A tryptophan sits among leucines and phenylalanines on the helical binding surface of this target, a tetratricopeptide repeat protein from Chlamydiota. Its partner here is a 73-residue minibinder. All structures and outcomes below are computed, and none has been measured.

Target sequence: MASFEKYKKDIPLLVEAGLIAIKQGDEDSAKKLFEGVHAIDPANPNVNMGYALIALHKMDLSVAERKFNEVIAKDKTHYQAKAFLSFTYVLSAIEVKDTQKQLSYLKKGADLAEEVINKSDLQSTRELAQSVLDWETQLQEKAQATRAPGF

Starting binder: MFKDKEELVEFLKELLDYVKENGDSEEVSKIFSIILEAILDNDDDDDDDDDFRKDLLRLIFDYFLDKNLPDLI

In silico complex, binder last:
């Protein structure tokens, strides 16, 4: 039905308002705004980007991972989603206690961040990915400083 | 102490807001290093420490959300 299509030019405003609501911690308003985007354009990647960013703001890392992966599954060149997913993986590594899981998350984050740095045309997206790599280096340096010498 | 942790979160938020407009990548990296160190120093399973760590992580998320907002629209 074309009646919703006349509102497609309003999507950038809805996305902006949704992102502002996320930053303010207003989950309910953010969800409604991204539901509005979905009603206008169900295939718009900002629907799942919005839901992923809501989850990440709550530190619901498993939901954030799933939603970012849904964006990437539909567009393998969505480097903003890949950058935020790499950030999500580093946060996951900080939160888990199991060493095998930590190493797995750190590798996933680094691989995505390196891809983003090499392929994204957006400086803001590459800067996020570079910060993920800098954080992983800092984490390794702190782990090295607290390790017992080779026993 | 609990009051000291809330004051630290607010101080770091003000620093990040300032360097977002006025600083360079080296200043941002120093602030992130301080935040990561605070997160790692408080990695026990105390519920108060969990809220503090989440507040610190959220500062970093908010910084990147702001930096990426024009490109997300």
């Amino acid at each position: 039905m074309a009646s919703f299509e006349k509102y497609k030019k309003d999507i950038p405003l809805l996305v902006e308002a949704g992102l502002i609501a996320i930053k303010q911690g207003d989950e309910d308003s953010a969800k409604k705004l991204f539901e509005g985007v979905h009603a206008i354009d169900p295939a718009n990647p900002n629907v799942n980007m919005g839901y992923a960013l809501i989850a990440l703001h709550k530190m619901d890392l498993s939901v954030a991972e799933r939603k970012f992966n849904e964006v990437i599954a539909k567009d393998k060149t969505h480097y903003q989603a890949k950058a935020f997913l790499s950030f999500t993986y580093v946060l996951s590594a900080i939160e888990v206690k199991d060493t095998q899981k930590q190493l797995s998350y750190l590798k996933k984050g680094a691989d995505l961040a390196e891809e983003v740095i090499n392929k994204s045309d957006l400086q803001s997206t590459r800067e996020l990915a570079q910060s993920v790599l800098d954080w992983e280096t800092q984490l390794q340096e702190k782990a090295q400083a607290t390790r017992a010498p080779g026993f | 102490m609990f009051k000291d942790k809330e004051e630290l979160v607010e101080f770091l938020k003000e620093l990040l807001d300032y360097v977002k407009e006025n600083g360079d990548s080296e200043e941002v990296s120093k602030i992130f290093s301080i935040i990561l160190e605070a997160i790692l120093d408080n990695d026990d399973d105390d519920d108060d420490d969990d809220d503090f760590r989440k507040d610190l992580l959220r500062l970093i998320f908010d910084y990147f959300l702001d930096k990426n907002l024009p490109d997300l629209i």

Each round edits the incumbent, the best design so far, and is judged against it. Edited residues belong to the binder, and the residues they touch belong to the target.

## Round 1: Ile60 and Asp66

Problem: Ile60 packs against Phe87 and Trp135, and Asp66 forms a salt bridge with Lys23. Does Ile60→Asn/Asp66→Asn reduce the binder's predicted hold?

Solution: Yes, the modelled hold is reduced. Asn60 keeps both neighbours but puts a polar amide against aromatic rings, while Asn66 trades the salt bridge for a hydrogen bond. Either could be costly.

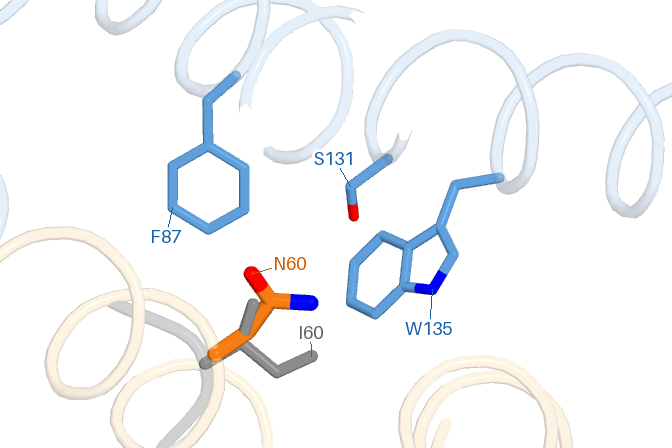
Ile60→Asn beside Phe87 and Trp135, with the old side chain gray, the new one orange and target residues blue. Here and below, any dashes link polar atoms that lie close in one sampled model; a bond that most other predictions lack is treated as absent in the text.

## Round 2: Leu57 and Phe64

Problem: On the binder's third helix, Leu57 touches Met59, Leu91 and Trp135, and Phe64 touches Leu128 and Ser131. Does Leu57→Phe/Phe64→Tyr help or hurt?

Solution: It is predicted to help, and both edits are carried forward. Phe57 exchanges Trp135 for Ile94, while Tyr64 adds Glu127 and a hydrogen bond to Ser131. Fuller packing may explain the gain, but neither edit can claim it alone.

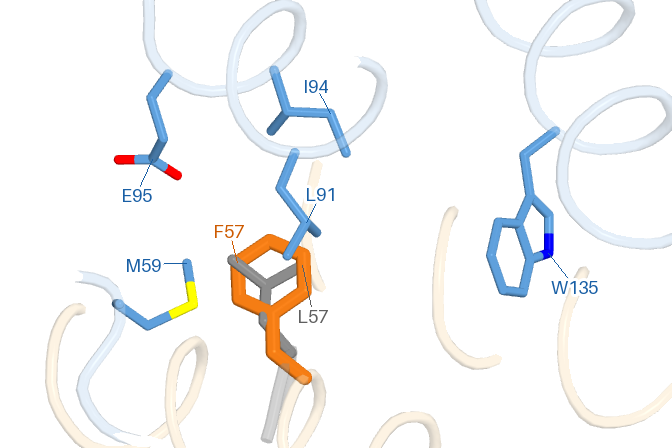
Leu57→Phe among Met59, Leu91, Ile94 and Trp135.

## Round 3: Ser33 and Tyr64

Problem: Ser33, on the second helix, hydrogen-bonds to Gln138. Tyr64 touches Glu127, Leu128 and Ser131. Where does Ser33→Pro/Tyr64→Thr stand relative to the incumbent?

Solution: Far behind in predicted binding. Pro33 loses the hydrogen bonds and may strain its helix. Thr64 touches only Phe84 and Leu128, probably too small to replace a ring.

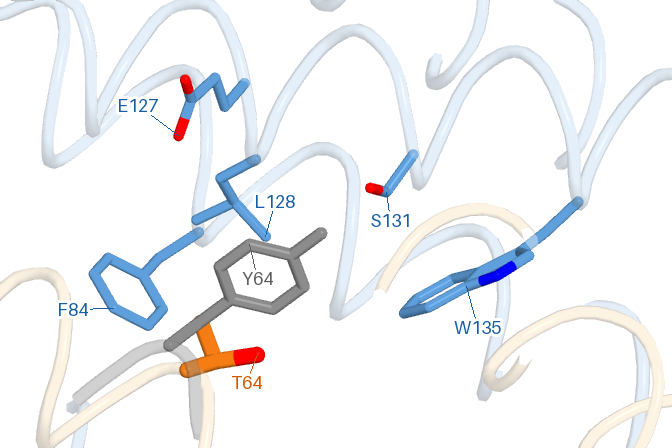
Tyr64→Thr near Phe84, Glu127, Leu128 and Ser131.

## Round 4: Lys20 and Leu36

Problem: Lys20 has no lasting target contact, while Leu36 packs against Trp135, Gln138 and Leu139. Is Lys20→Ala/Leu36→Phe a gain, a loss or neutral?

Solution: Neutral, as computed. Ala20 stays off the interface, and Phe36 swaps Leu139 for Ile94, apparently an even hydrophobic trade.

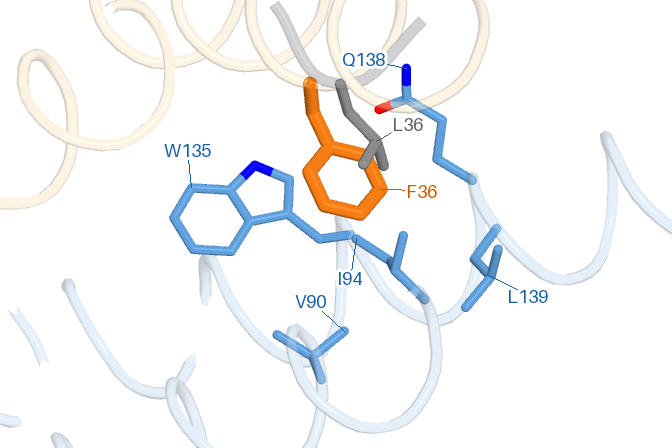
Leu36→Phe among Ile94, Trp135, Gln138 and Leu139.

## Round 5: Leu65 and Lys67

Problem: Leu65 rests on Lys23, and Lys67 grazes Ser124 and Glu127. Should we expect Leu65→Phe/Lys67→Val to leave binding intact or change it?

Solution: Expect a change for the worse. Phe65 adds Leu19, Ile22 and Leu53, and Val67 packs against Ser124. The binder's Leu72 loses Leu19 and Asn46, but the contacts do not clearly explain the decline.

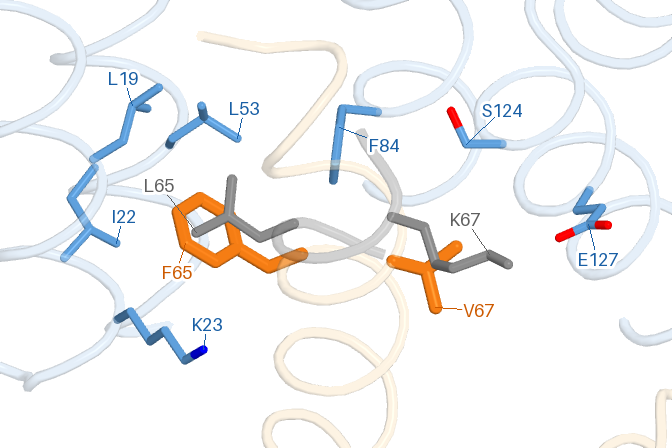
Leu65→Phe/Lys67→Val with Leu19, Ile22, Lys23, Leu53 and Ser124.

## Round 6: Asp62, Leu65 and Lys67

Problem: Asp62 only brushes Lys23 and His57, Leu65 touches Lys23, and Lys67 lies near Ser124 and Glu127. Does Asp62→Met/Leu65→Phe/Lys67→Val weaken the hold?

Solution: No, the predicted hold is about the same. Met62 packs against Lys23 and His57. As the only difference from round 5, it appears to offset the other two edits.

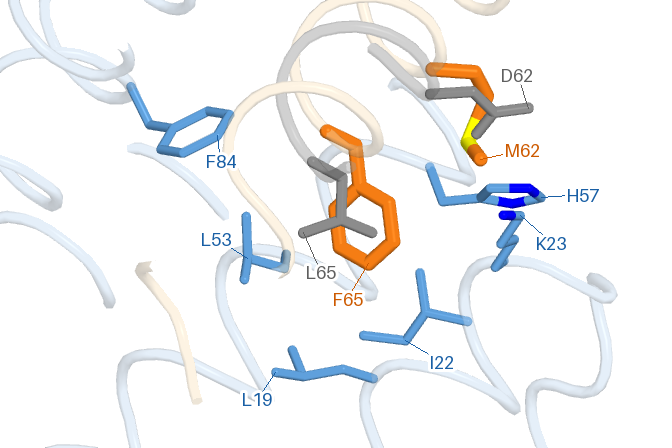
Asp62→Met and Leu65→Phe beside Leu19, Lys23, Leu53 and His57.

## Round 7: Phe32, Leu36 and Asn68

Problem: Phe32 touches Trp135, and Leu36 touches Trp135, Gln138 and Leu139. Asn68 lies against Phe84 and hydrogen-bonds to Ser124 and Thr125. Does Phe32→Leu/Leu36→Phe/Asn68→Met help or hurt?

Solution: It helps in the model, and all three edits enter the incumbent. Leu32 makes little contact, Phe36 reaches Ile94, and Met68 spreads across Gln80, Phe84, Ser124, Thr125 and Leu128. Methionine's flexible, nonpolar chain plausibly suits this patch, though its contribution is not isolated.

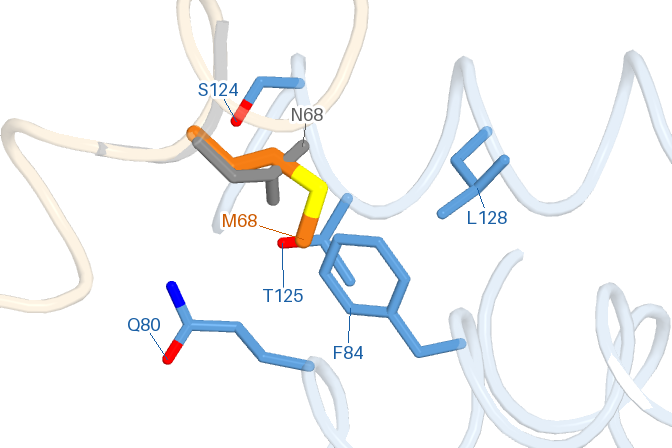
Asn68→Met among Gln80, Phe84, Ser124, Thr125 and Leu128.

## Round 8: Ser29 and Leu65

Problem: Ser29 skims Asp134, and Leu65 rests on Lys23. Where does Ser29→Lys/Leu65→Phe stand against the incumbent?

Solution: About level, by prediction. Lys29 finds no stable partner. Phe65 again reaches Leu19, Ile22 and Leu53 while the binder's Leu72 loses Leu19, so the ring may merely redistribute packing.

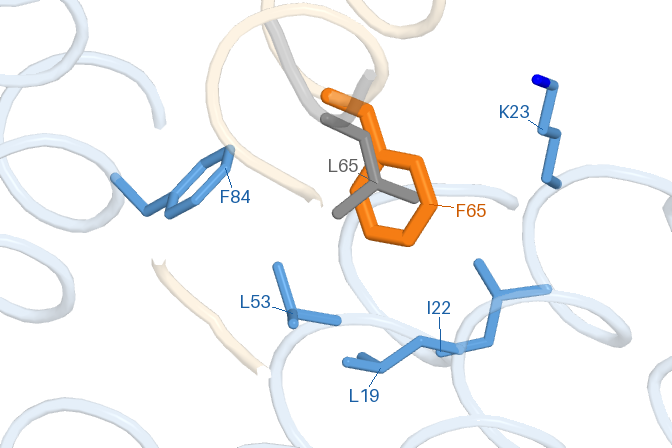
Leu65→Phe beside Leu19, Ile22, Lys23 and Leu53.

## Round 9: Phe36 and Asp41

Problem: Phe36 packs against Ile94, Trp135 and Gln138, and Asp41 pairs with Lys142. Would you label Phe36→Tyr/Asp41→Arg a gain, a loss or neutral?

Solution: A predicted loss. Tyr36 keeps only Trp135, and Arg41 forfeits the salt bridge. The hydroxyl may fit poorly, and a positive charge is an unlikely partner for lysine.

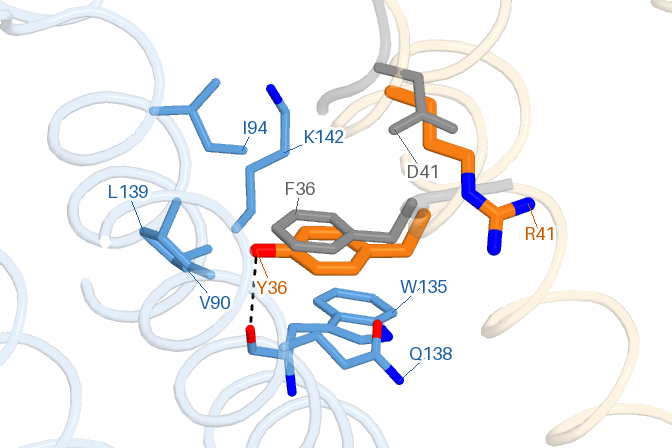
Phe36→Tyr/Asp41→Arg near Ile94, Trp135, Gln138 and Lys142.

## Round 10: Phe36, Phe61 and Lys67

Problem: Phe36 spans Ile94, Trp135 and Gln138. Phe61 sits among Ile22, Leu53, Leu56 and His57, and Lys67 pairs with Glu127. Should Phe36→Ala/Phe61→Ile/Lys67→Gly leave binding intact?

Solution: No, predicted binding is far worse. Ala36 retains only Trp135, Ile61 touches just Leu56 and Phe87, and Gly67 loses the salt bridge. Shrinking both rings probably leaves hydrophobic space unfilled.

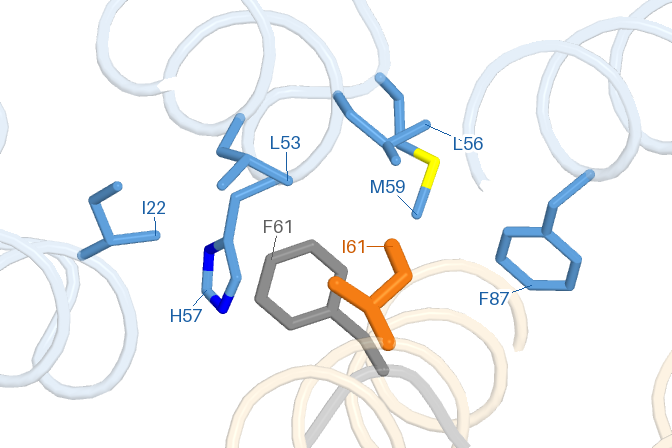
Phe61→Ile among Ile22, Leu53, Leu56, His57 and Phe87.

## Round 11: Phe57, Tyr64 and Met68

Problem: Phe57 now covers the target's Leu56, His57, Met59, Phe87 and Leu91. Tyr64 reaches Glu127, Leu128, Ser131 and Trp135, and Met68 fills the patch around Phe84. Does Phe57→Val/Tyr64→Asp/Met68→Gln loosen the hold?

Solution: Yes, the computed hold is weaker. Val57 keeps only Met59 and Leu91, and Gln68 hydrogen-bonds to Gln80 but packs less widely. Asp64 puts a charge against Phe84 and Leu128, a likely mismatch.

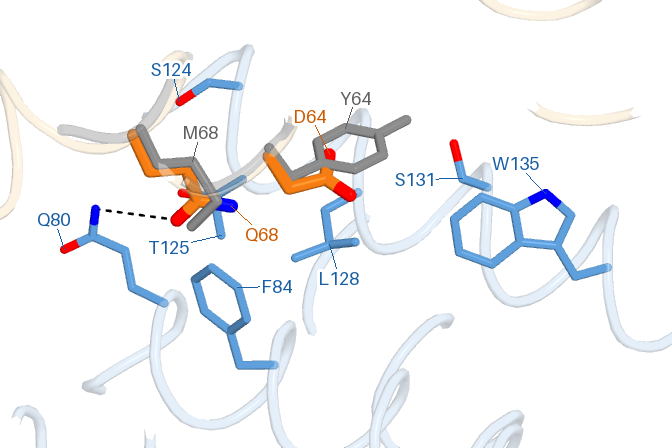
Tyr64→Asp and Met68→Gln near Gln80, Phe84, Leu128 and Trp135.

## Round 12: Leu32 and Leu40

Problem: Leu32 grazes Ser131 and Trp135, while Leu40 packs against Ile94, Gln138, Leu139 and Lys142. Does Leu32→Phe/Leu40→Ser help or hurt?

Solution: It is predicted to hurt. Phe32 regains Trp135, but Ser40 keeps only Ile94 and a backbone hydrogen bond to Lys142. Losing leucine's nonpolar bulk is the likelier cause.

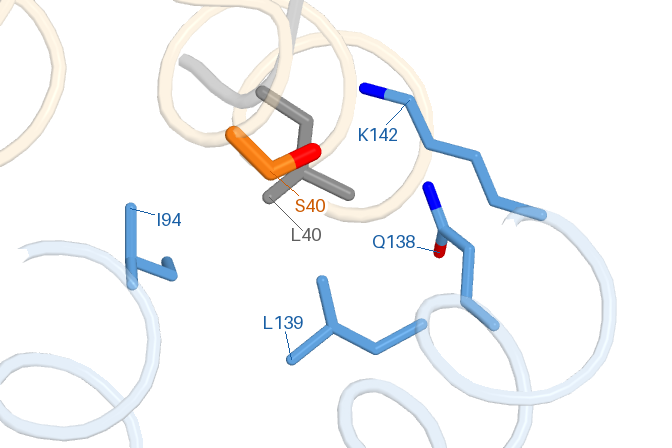
Leu40→Ser beside Ile94, Gln138, Leu139 and Lys142.

## Round 13: Phe36 and Phe61

Problem: Phe36 touches Ile94, Trp135 and Gln138, and Phe61 occupies the pocket of Ile22, Leu53, Leu56 and His57. Where does Phe36→Leu/Phe61→Arg stand?

Solution: Far behind the incumbent, as modelled. Leu36 loses Ile94. Arg61 hydrogen-bonds to His57 and the Leu53 backbone but loses Ile22. Since leucine and phenylalanine looked comparable at 36 in round 4, suspicion falls on the charge in a largely nonpolar pocket.

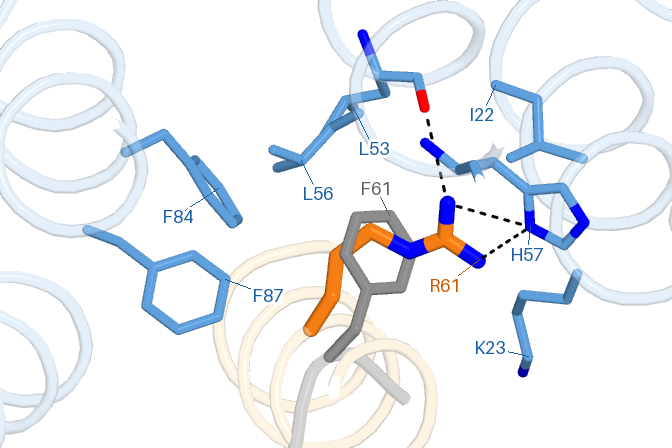
Phe61→Arg among Ile22, Leu53, Leu56 and His57.

## Round 14: Phe36, Arg53 and Tyr64

Problem: Phe36 and Tyr64 both touch Trp135, and the binder's Arg53 forms a salt bridge with Glu95. Is Phe36→Met/Arg53→His/Tyr64→Pro a gain, a loss or neutral?

Solution: A large predicted loss. Met36 still packs against Ile94 and Trp135, but His53 loses the salt bridge. Pro64 gives up Glu127, Ser131 and Trp135 for Phe84 and Phe87, and may distort its helix.

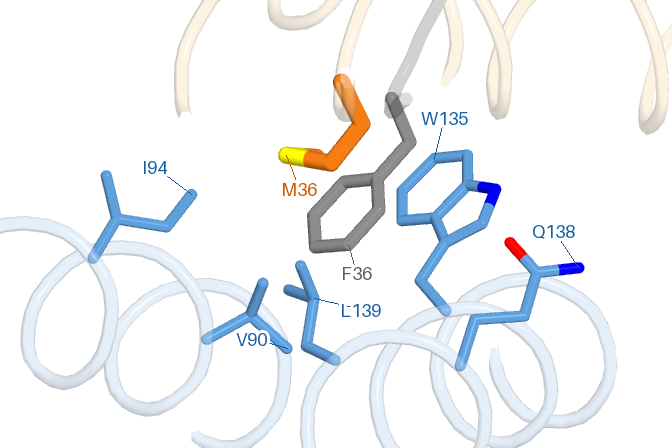
Phe36→Met near Ile94, Trp135, Gln138 and Leu139.

## Round 15: Ser33, Leu65 and Leu69

Problem: Ser33 hydrogen-bonds to Gln138, Leu65 touches Lys23, and Leu69 touches Leu19. Should we expect Ser33→Asn/Leu65→Met/Leu69→Ile to change binding?

Solution: Expect it to stay essentially intact. Asn33 bonds to Asp134 and Trp135 and keeps the backbone bond to Gln138. Met65 adds Leu19 and Leu53, and Ile69 retains Leu19. Each edit preserves its position's chemical character, which probably explains the tolerance.

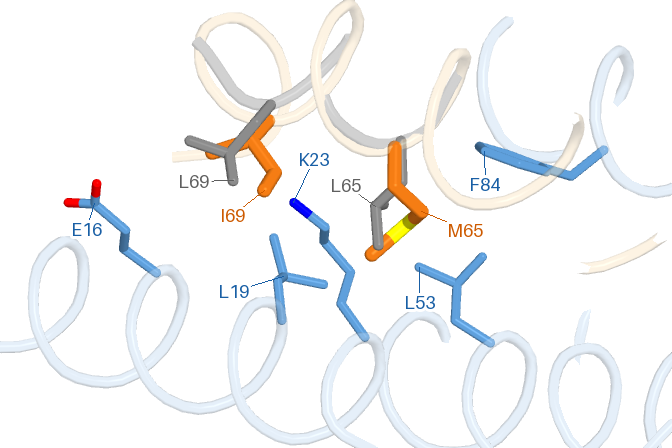
Leu65→Met/Leu69→Ile beside Leu19, Lys23 and Leu53.

## Round 16: Phe36, Tyr64 and Leu72

Problem: Phe36 packs against Ile94, Trp135 and Gln138, Tyr64 hydrogen-bonds to Ser131, and Leu72 touches Leu19 and Gln80. Does Phe36→Gln/Tyr64→Phe/Leu72→Glu reduce the hold?

Solution: Yes, the predicted hold falls sharply. Gln36 keeps only Trp135, Phe64 loses Trp135 and the hydrogen bond, and Glu72 merely brushes Pro12. Making two hydrophobic positions polar is a plausible cause.

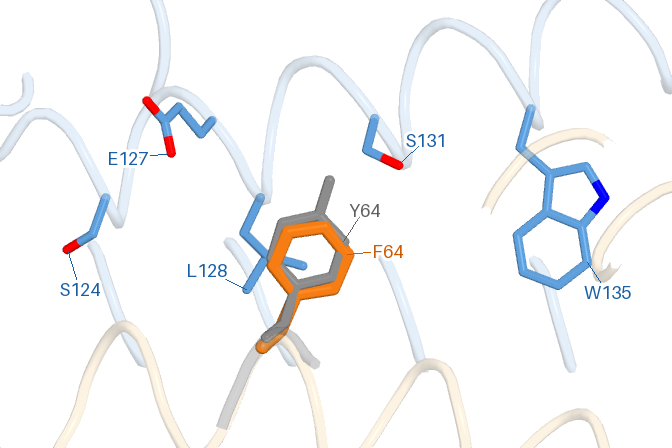
Tyr64→Phe with Glu127, Leu128, Ser131 and Trp135.

## Round 17: Asp62, Tyr64 and Ile73

Problem: Asp62 touches Lys23, Tyr64 bonds to Ser131, and the terminal Ile73 rests on Val15 and Glu16. Does Asp62→Asn/Tyr64→Phe/Ile73→Ala help or hurt?

Solution: Neither, in the model. Asn62 keeps Lys23, Ala73 keeps Glu16, and Phe64 preserves tyrosine's packing without the hydrogen bond. The ring seems to matter more than the hydroxyl, which points to the other two edits in round 16.

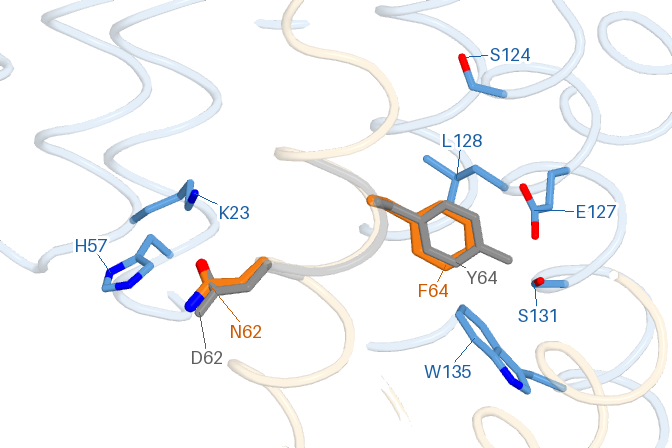
Asp62→Asn and Tyr64→Phe near Lys23, Leu128, Ser131 and Trp135.

## Round 18: Phe61 and Ile73

Problem: Phe61 contacts Ile22, Leu53, Leu56 and His57, and Ile73 contacts Val15 and Glu16. Where does Phe61→His/Ile73→Ala stand?

Solution: Behind the incumbent in predicted binding. His61 gains Phe87 but loses Ile22 and Leu53, and Ala73 loses Val15. Ala73 appeared tolerable in round 17, so the smaller, more polar ring is probably responsible.

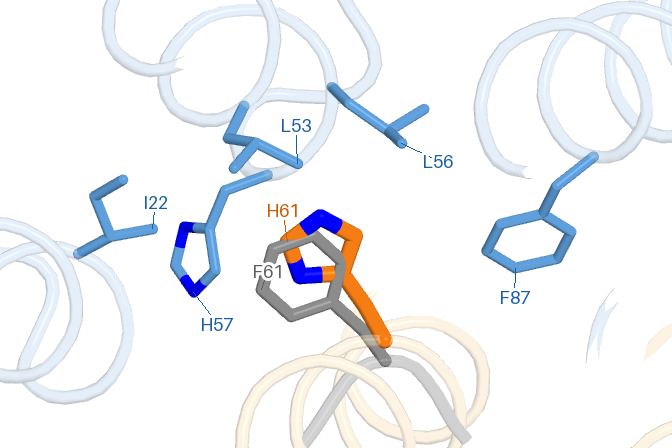
Phe61→His among Ile22, Leu53, Leu56, His57 and Phe87.

## Round 19: Phe57, Lys67 and Met68

Problem: Phe57 packs around Met59 and Leu91, Lys67 pairs with Glu127, and Met68 covers the Phe84 patch. Is Phe57→Arg/Lys67→Gln/Met68→Thr a gain, a loss or neutral?

Solution: Neutral, by computation. Arg57 keeps Met59 and Leu91 and adds a salt bridge to Glu95. That may offset Gln67's lost salt bridge and Thr68's reduced packing, now limited to Phe84 and Ser124.

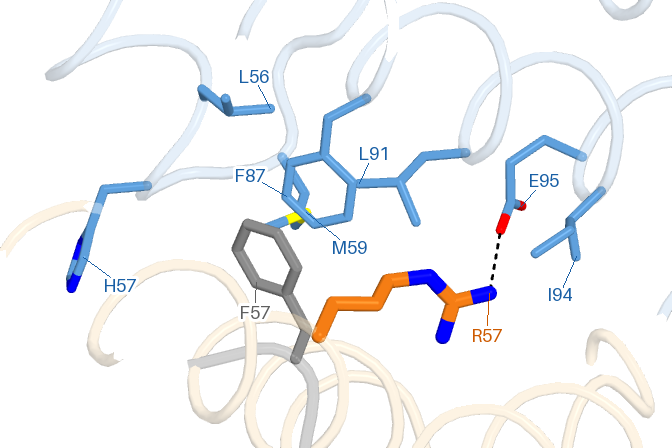
Phe57→Arg beside Met59, Leu91 and Glu95.

## What the target wants

The best design comes from round 7 and carries Phe32→Leu/Leu36→Phe/Leu57→Phe/Phe64→Tyr/Asn68→Met. It is predicted to bind far better than the start, with a confidently modelled interface.

Final binder: MFKDKEELVEFLKELLDYVKENGDSEEVSKILSIIFEAILDNDDDDDDDDDFRKDLFRLIFDYYLDKMLPDLI

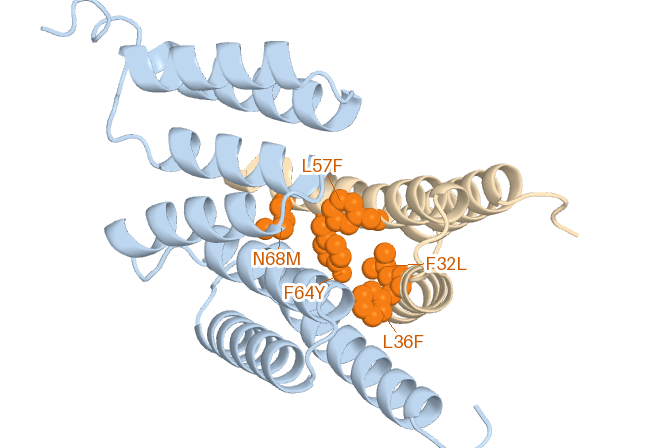
The final complex, target pale blue and binder pale orange, with side chains that differ from the start as orange spheres.

Because edits came in groups, preferences at single positions remain inferences. The predictions favor a hydrophobic core built on two binder helices. Position 61 prefers phenylalanine against the target's Ile22, Leu53 and Leu56, and position 64 prefers phenylalanine or tyrosine over Leu128. Around the target's Trp135 and Ile94, they favor phenylalanine or leucine at 36, leucine at 40 and isoleucine at 60. Phe57 and Met68 extend the binder's packing, though a variant with arginine and threonine there holds level.

At the rim, the predictions favor keeping the binder's Leu72, a hydrogen-bonding residue at 33, and the salt bridges from its Asp41, Arg53 and Asp66 to the target's Lys142, Glu95 and Lys23. Extra bulk at 65 brings no predicted gain. They disfavor proline within the contact helices and small, polar or charged replacements at 36, 40, 60, 61 and 64.